A binder for the DUF4352 domain-containing protein of Mycobacteroides abscessus faced two kinds of chemistry at one site. Exposed aromatic and methionine side chains lay beside serines, a histidine and acidic groups, which are costly to bury without hydrogen-bond partners.

Target sequence: MIGAAGSDKSDKRTATTGPVVTAEPAAQSVGTEVRDGKFAFVVTQVERPGKTVGAANNQFMQSDAQGEWIVIHMTVTNIGKVSQSFSPSAQVLKVGDKSYESSSLAAMYLDSSHTDINPGNSIQVRVPFDVPEGAQPNKIILHDSSLSGGAAVTL

Starting minibinder, 78 residues: DYFDPDYYRRELRELRRRFEEAYRRAPRKEEEIYEFFQRLLRDVRYTLYRSERDARELYRGLREAVEMYERYVDELNQ

A model of the two together, with the target as the first chain:
């Protein structure tokens, strides 16, 4: 386990200039860049749209949660040297000690399916999680693949 | 455990045919629905070569969506 070495956003106005090293539970906040493997991530919004995501007033363009949706908006940047596919299902939302993977179907309805990102490019995605009503997510673990160590963002 | 993307490509072609037939017989043409289903079909096909688990889940969801649309069109024609 490598110790935390980053600073929080409140004390710095510059972009990260050196390696960002995260340790178990060195928390990063919404709006802060975190890195895992070939991707850098910035969570930009935590949206709570309720029971349904997708196009309003059209049942065939909507997806309903079993509980309710939490939709995490983020910018994903390929900081590697080759094209890399972003996978919504690799991302893990934490509600206390419980883990939730993103719904691939709802992500497709949100036009946030698997997407290749060329080196240096960024995309904006909406990653949906089906959680119990009233759930209070505390963290998201962001991955460049399902097998990576991940990078945590406190919500 | 066994995943054959060529099998799913054939299944996706059949789902496209089913959707297009239902859309053709619908008493009104809702182009937003047409474009949405065409996008879903493309996305599932793309996912076949990226993630077996996601592809299986997406295919099942897409099949259910096509079946729901078929029933909707049947009800409108009755």
């Amino acid at each position: 386990m490598i110790g935390a070495a980053g600073s929080d956003k409140s004390d710095k106005r510059t972009a990260t200039t050196g390696p960002v090293v995260t340790a178990e539970p060195a928390a990063q906040s919404v709006g802060t860049e975190v890195r895992d493997g070939k991707f850098a991530f910035v969570v930009t919004q935590v949206e709570r749209p309720g029971k349904t995501v997708g196009a309003a007033n059209n049942q065939f363009m909507q997806s309903d949660a079993q509980g309710e949706w939490i939709v995490i908006h983020m910018t994903v940047t390929n900081i590697g040297k080759v094209s890399q596919s972003f996978s919504p299902s690799a991302q893990v939302l934490k509600v206390g000690d419980k883990s939730y993977e993103s719904s691939s179907l709802a992500a497709m309805y949100l036009d946030s399916s698997h997407t290749d990102i060329n080196p240096g490019n960024s995309i904006q995605v909406r990653v949906p999680f089906d959680v119990p009503e009233g759930a209070q997510p505390n963290k998201i673990i962001l991955h460049d693949s399902s097998l990576s160590g991940g990078a945590a963002v406190t919500l | 455990d066994y995943f054959d993307p060529d099998y799913y490509r054939r299944e996706l072609r059949e789902l496209r045919r089913r959707f297009e037939e239902a859309y053709r017989r619908a008493p009104r043409k809702e182009e937003e629905i047409y474009e949405f289903f065409q996008r879903l079909l493309r996305d599932v096909r793309y996912t076949l070569y990226r993630s077996e688990r996601d592809a299986r889940e997406l295919y099942r969801g897409l099949r259910e969506a096509v079946e729901m649309y078929e029933r909707y069109v049947d009800e409108l024609n009755q």

All structures and binding effects were estimated computationally, not measured. Below, residues belong to the binder unless assigned to the target.

The first variant combined p.Asp43Pro, p.Thr47Tyr and p.Arg53Gly. Asp43 had touched target Met108 and Ser113, Thr47 target His114, and Arg53 target Ser89 and Glu101. Predicted affinity decreased relative to the start. Tyr47 reached target Ser85 and Thr115, but Pro43 only grazed target Ser113, and Gly53 lost the salt bridge to target Glu101. Proline and glycine may also have weakened their helices.

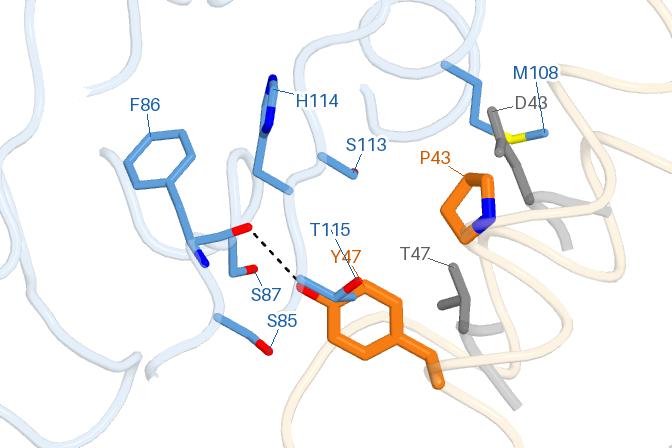
Edits p.Thr47Tyr and p.Asp43Pro near target Ser85, Ser113 and His114, with old side chains gray, new ones orange and target residues blue. Here and below, any dashes link polar atoms that lie close in one sampled model; the text counts only contacts that most of the models share.

Next came p.Leu40Glu, p.Asp54Glu and p.Tyr69Leu. Leu40 had rested against target Met108 and Tyr109, Asp54 had hydrogen-bonded to target Ser89, Ser104 and His114, and Tyr69 had touched target Phe60. The variant was predicted to bind far more weakly. No reliable bound arrangement emerged, although placing a charge against a hydrophobic patch was one plausible cause.

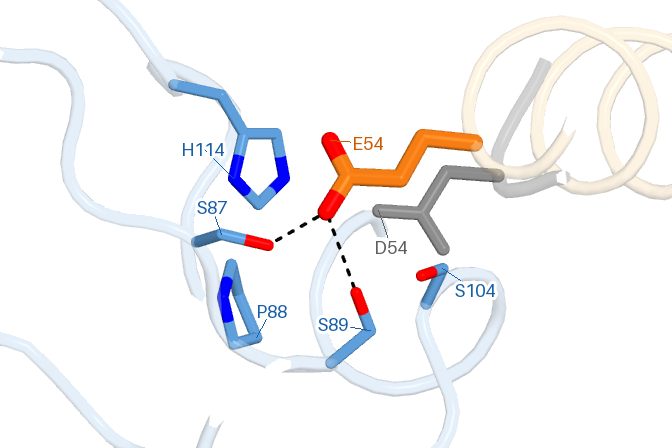
Edit p.Asp54Glu near target Ser89, Ser104 and His114.

In helix 3, p.Arg53Phe, p.Asp54Ser and p.Glu57Gln altered the partners of target Glu101 and Ser89, plus a glutamate that skimmed target Ser103 to Leu105. Together they were predicted to destabilize the complex. Ser54 and Gln57 formed hydrogen bonds and Phe53 met target Ser89, but these apparently did not replace the charged groups' interactions.

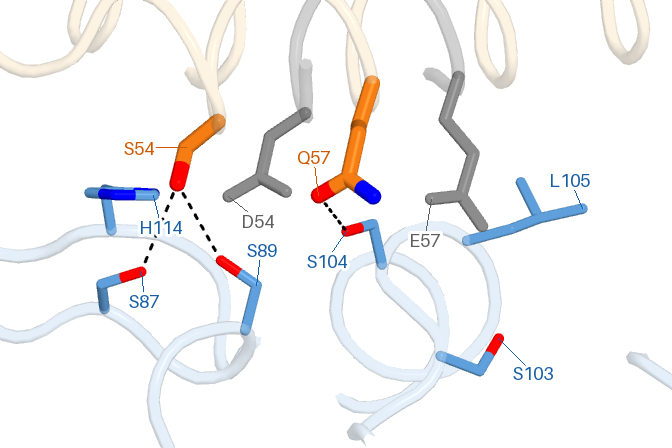
Edits p.Asp54Ser and p.Glu57Gln near target Ser87, Ser89, Ser104 and His114.

The pair p.Asp54Gln and p.Tyr69Trp revisited the hydrogen-bonding aspartate and the ring against target Phe60. Predicted affinity decreased. Gln54 bonded to target Ser87 in place of Ser104, and although Trp69 still touched target Phe60, Ile33 and Phe36 no longer did. Either disturbance could have been responsible.

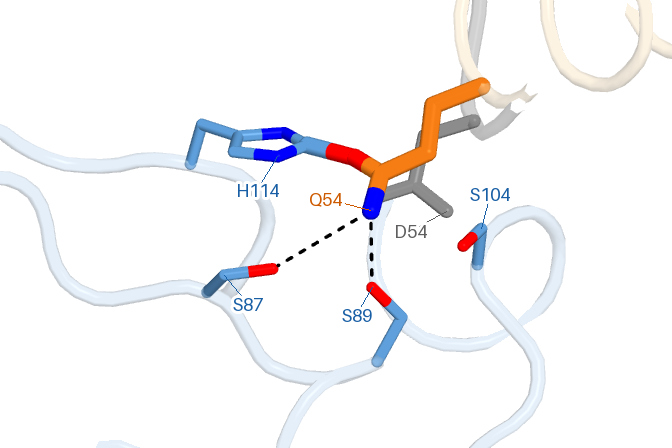
Edit p.Asp54Gln among target Ser87, Ser89, Ser104 and His114.

The single edit p.Glu30Asp shortened a loop residue that had no lasting target contact. Predicted affinity increased greatly, and this variant became the current lead. Asp30 only brushed target Asn58, too little to explain the gain; an effect on the loop before helix 2 was possible.

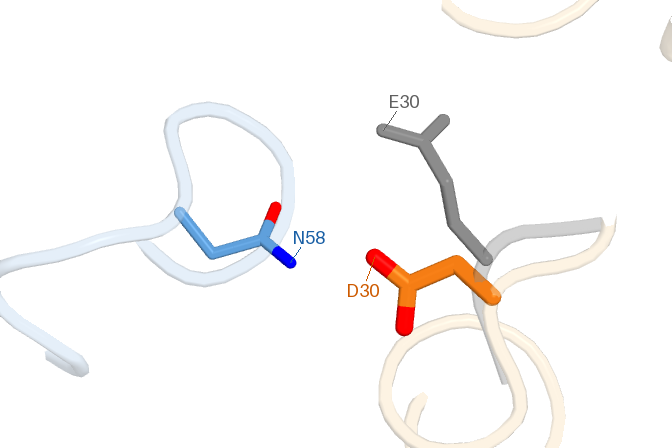
Edit p.Glu30Asp beside target Asn58.

On that background, p.Asp43Val, p.Arg50His and p.Tyr72Leu replaced, respectively, a hydrogen-bond partner of target Ser113, a salt-bridge partner of target Asp116 and a ring against target Phe60. The combination was predicted to be damaging. Val43 lay against target Met108 and Ser113 without the hydrogen bond, while His50 and Leu72 disengaged, losses that probably contributed.

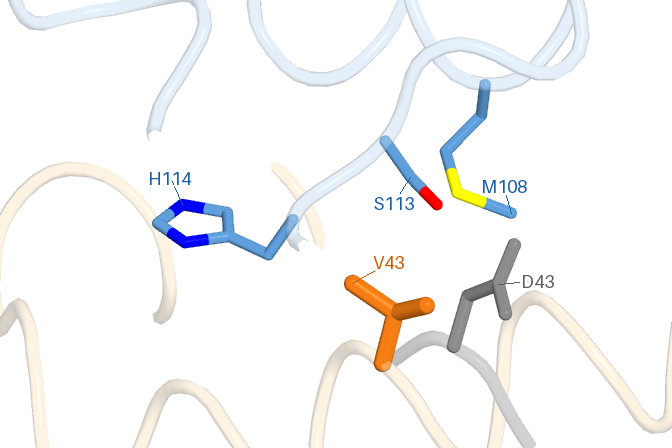
Edit p.Asp43Val near target Met108, Ser113 and His114.

In helix 2, p.Gln38Phe accompanied p.Asp43Glu. Gln38 had made no persistent contact, while Asp43 had touched target Met108 and Ser113 near the like-charged target Asp111. The variant was predicted to bind more tightly and became the current lead. Glu43 hydrogen-bonded to the backbone and side chain of target His114, suggesting that extra reach helped. Phe38 stayed off the interface, but its contribution was not isolated.

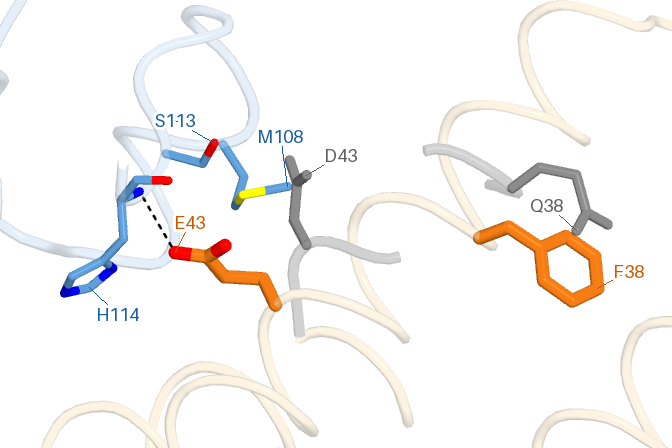
Edits p.Asp43Glu and p.Gln38Phe with target Met108, Ser113 and His114.

Another variant carried p.Phe36Trp, p.Tyr46Thr and p.Leu58Tyr. Phe36 had contacted target Met61, Met108 and Tyr109, Tyr46 target Ser85 and His114, and Leu58 target Ser104 and Leu105. Predicted affinity decreased. Trp36 and Tyr58 reached additional target residues, but Thr46 lost contact and the binder shifted, suggesting that the larger rings came at the expense of fit.

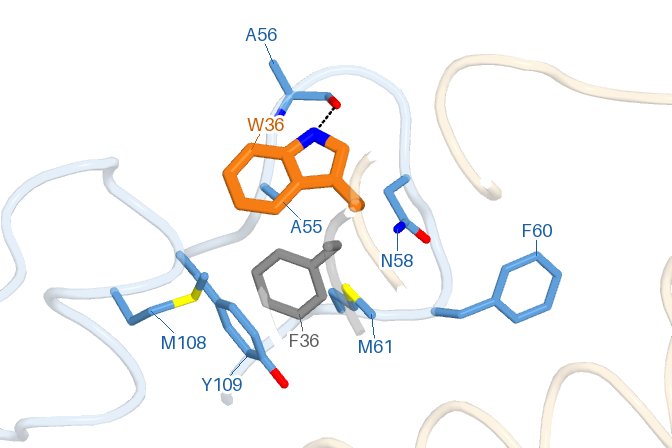
Edit p.Phe36Trp near target Ala56, Met61, Met108 and Tyr109.

The edits p.Glu32Phe and p.Thr47Asp changed one residue lying against target Met61 and another grazing target His114. They were predicted to destabilize the complex. Phe32 hardly reached the methionine, Asp47 found no partner, and Glu43 lost its bond to the backbone of target His114, so both ends of helix 2 may have loosened.

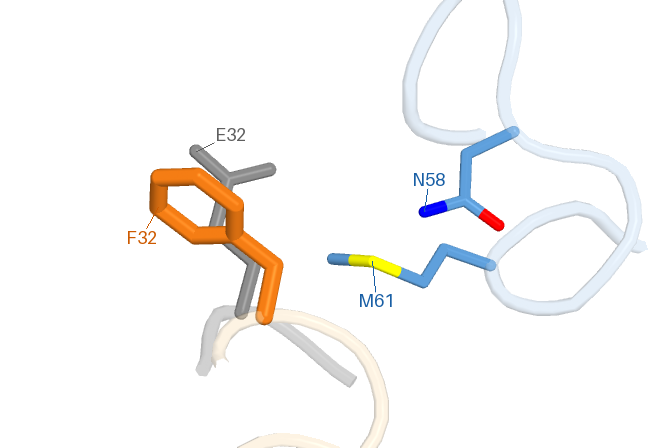
Edit p.Glu32Phe near target Asn58 and Met61.

Alone, p.Glu32Trp replaced the same neighbor of target Met61. The variant was predicted to bind more weakly. Trp32 contacted target Asn58 and Met61, but Asp30 and Ile33 lost hold of that asparagine, and Phe36 left target Met108. The bulky indole probably displaced useful contacts.

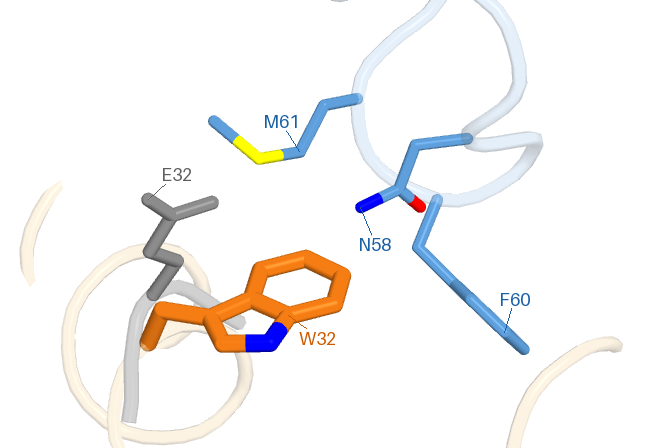
Edit p.Glu32Trp near target Asn58, Phe60 and Met61.

With p.Phe36Lys and p.Glu43Trp, the ring between the target's methionines and the carboxylate at target His114 both changed. Predicted affinity decreased sharply. Lys36 formed a salt bridge with target Asp111, and Trp43 spread over target Met108 and Ser113 to Thr115. These seemed poor substitutes for the original aromatic packing and histidine hydrogen bonds.

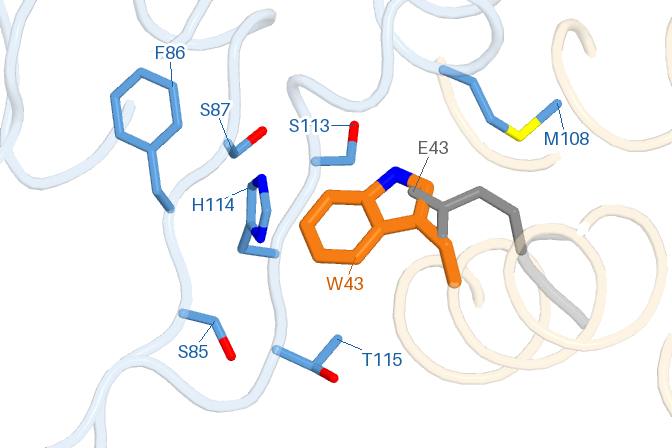
Edit p.Glu43Trp near target Met108, Ser113, His114 and Thr115.

The edits p.Arg9Glu in helix 1 and p.Tyr59Phe in helix 3 involved residues without stable target contacts. They were predicted to be tolerated, with no clear gain, and were not kept. Neither new residue engaged the target, which likely explained the indifference.

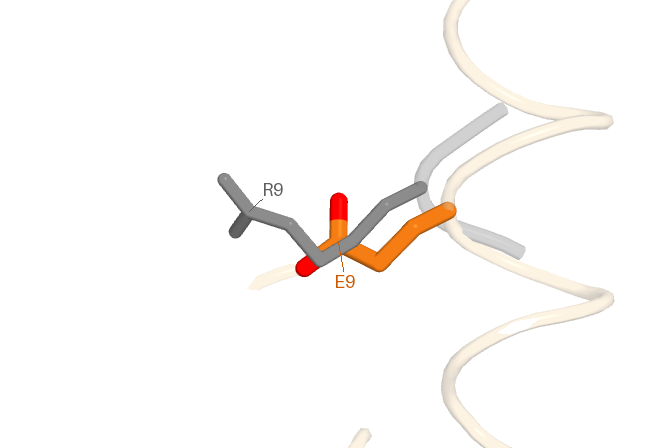
Edit p.Arg9Glu, with no target residue close enough to show.

In helix 3, p.Met68Ile changed a side chain resting on target Phe60. Predicted affinity was essentially unchanged, and the current lead stood. Ile68 met the same ring, suggesting some latitude in hydrophobic shape here.

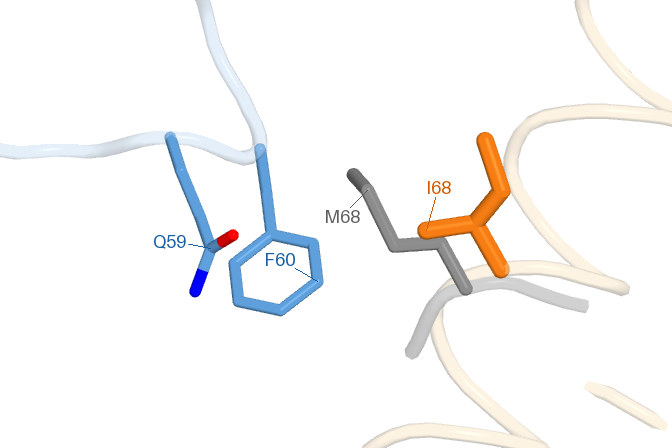
Edit p.Met68Ile near target Gln59 and Phe60.

The loop edit p.Asp30Pro removed an aspartate that, in the current lead, hydrogen-bonded to target Asn58. It was predicted to be tolerated without benefit, so Asp30 stayed. Pro30 made no lasting contact, but Glu32 took over the bond. Either that compensated or the bond mattered little.

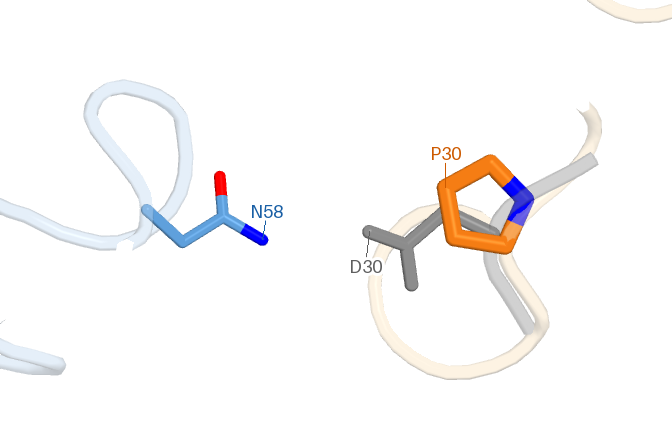
Edit p.Asp30Pro beside target Asn58.

The edits p.Ile33Leu, p.Leu40Phe and p.Met68Leu came together. Ile33 had touched target Asn58 and Phe60, Leu40 target Met108, and Met68 target Phe60. The set was predicted to stabilize the complex and gave the new current lead. Leu33 covered target Phe60 and Met61, Phe40 spanned target Leu105, Met108 and Tyr109, and Leu68 stayed on target Phe60. Fuller hydrophobic coverage was the likely reason, though no single edit could be credited.

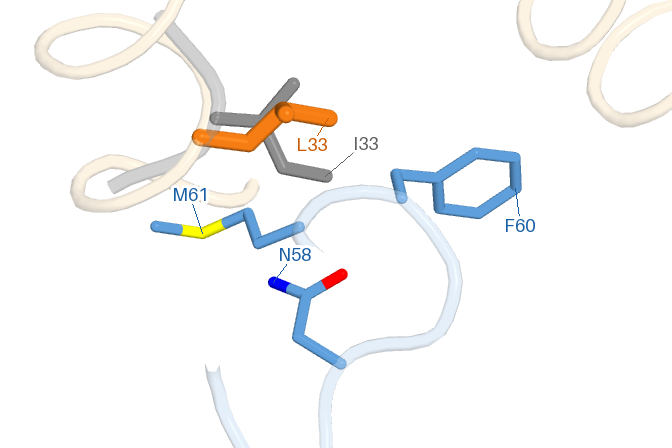
Edit p.Ile33Leu near target Asn58, Phe60 and Met61.

The edit p.Tyr72Lys replaced another neighbor of target Phe60. Predicted affinity held about level, and Tyr72 was retained. Lys72 still lay against the ring, presumably through the hydrocarbon part of its side chain.

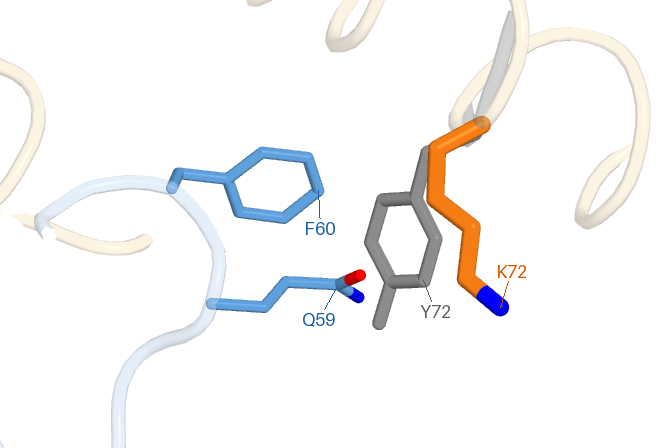
Edit p.Tyr72Lys near target Gln59 and Phe60.

A further variant joined p.Asp30Asn, p.Leu58Val and p.Arg60Leu. Asp30 had bonded to target Asn58, Leu58 had touched target Ser104 and Leu105, and Arg60 had lacked a regular target partner. It was predicted to bind far more weakly. Asn30 merely grazed target Asn58, Val58 no longer reached target Leu105, Leu60 stayed unengaged, and Leu68 left target Phe60. Since proline had been tolerated at position 30, lost packing along helix 3 seemed the likelier cause.

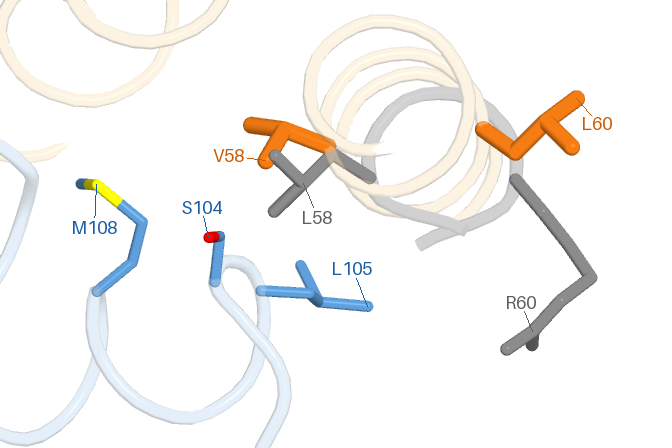
Edits p.Leu58Val and p.Arg60Leu with target Ser104, Leu105 and Met108.

The best design overall carried p.Glu30Asp, p.Ile33Leu, p.Gln38Phe, p.Leu40Phe, p.Asp43Glu and p.Met68Leu. It was predicted to bind far more tightly than the start, through a confidently modelled interface.

Final sequence: DYFDPDYYRRELRELRRRFEEAYRRAPRKDEELYEFFFRFLREVRYTLYRSERDARELYRGLREAVELYERYVDELNQ

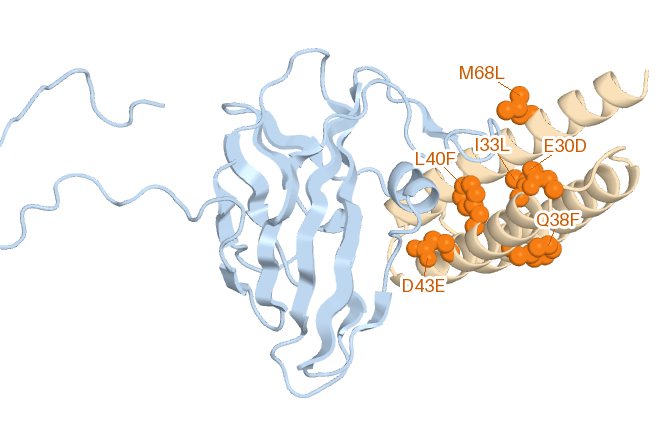
The whole final complex, with the target pale blue, the binder pale orange and side chains that differ from the start as orange spheres.

The predictions favored closely fitted hydrophobic residues over the target's nonpolar patch: Phe36 and Phe40 on target Met108 and Tyr109, Leu58 on target Leu105, and Leu33, Leu68, Tyr69 and Tyr72 around target Phe60, with some freedom at positions 68 and 72. On the polar side, they favored Glu43 at target His114, Tyr46 at target Ser85, Asp54 and Glu57 among the target's serines, and Arg39 and Arg53 opposite target Asp111 and Glu101. At loop position 30, aspartate was strongly preferred to glutamate, and proline served about as well as aspartate.

The predictions disfavored tryptophan at position 32. Less certainly, because those edits came in groups, they also argued against charges at positions 36 and 40, proline or glycine within the contact helices, resizing Leu58, replacing Asp54, and trading the carboxylate at position 43 for a hydrophobic side chain.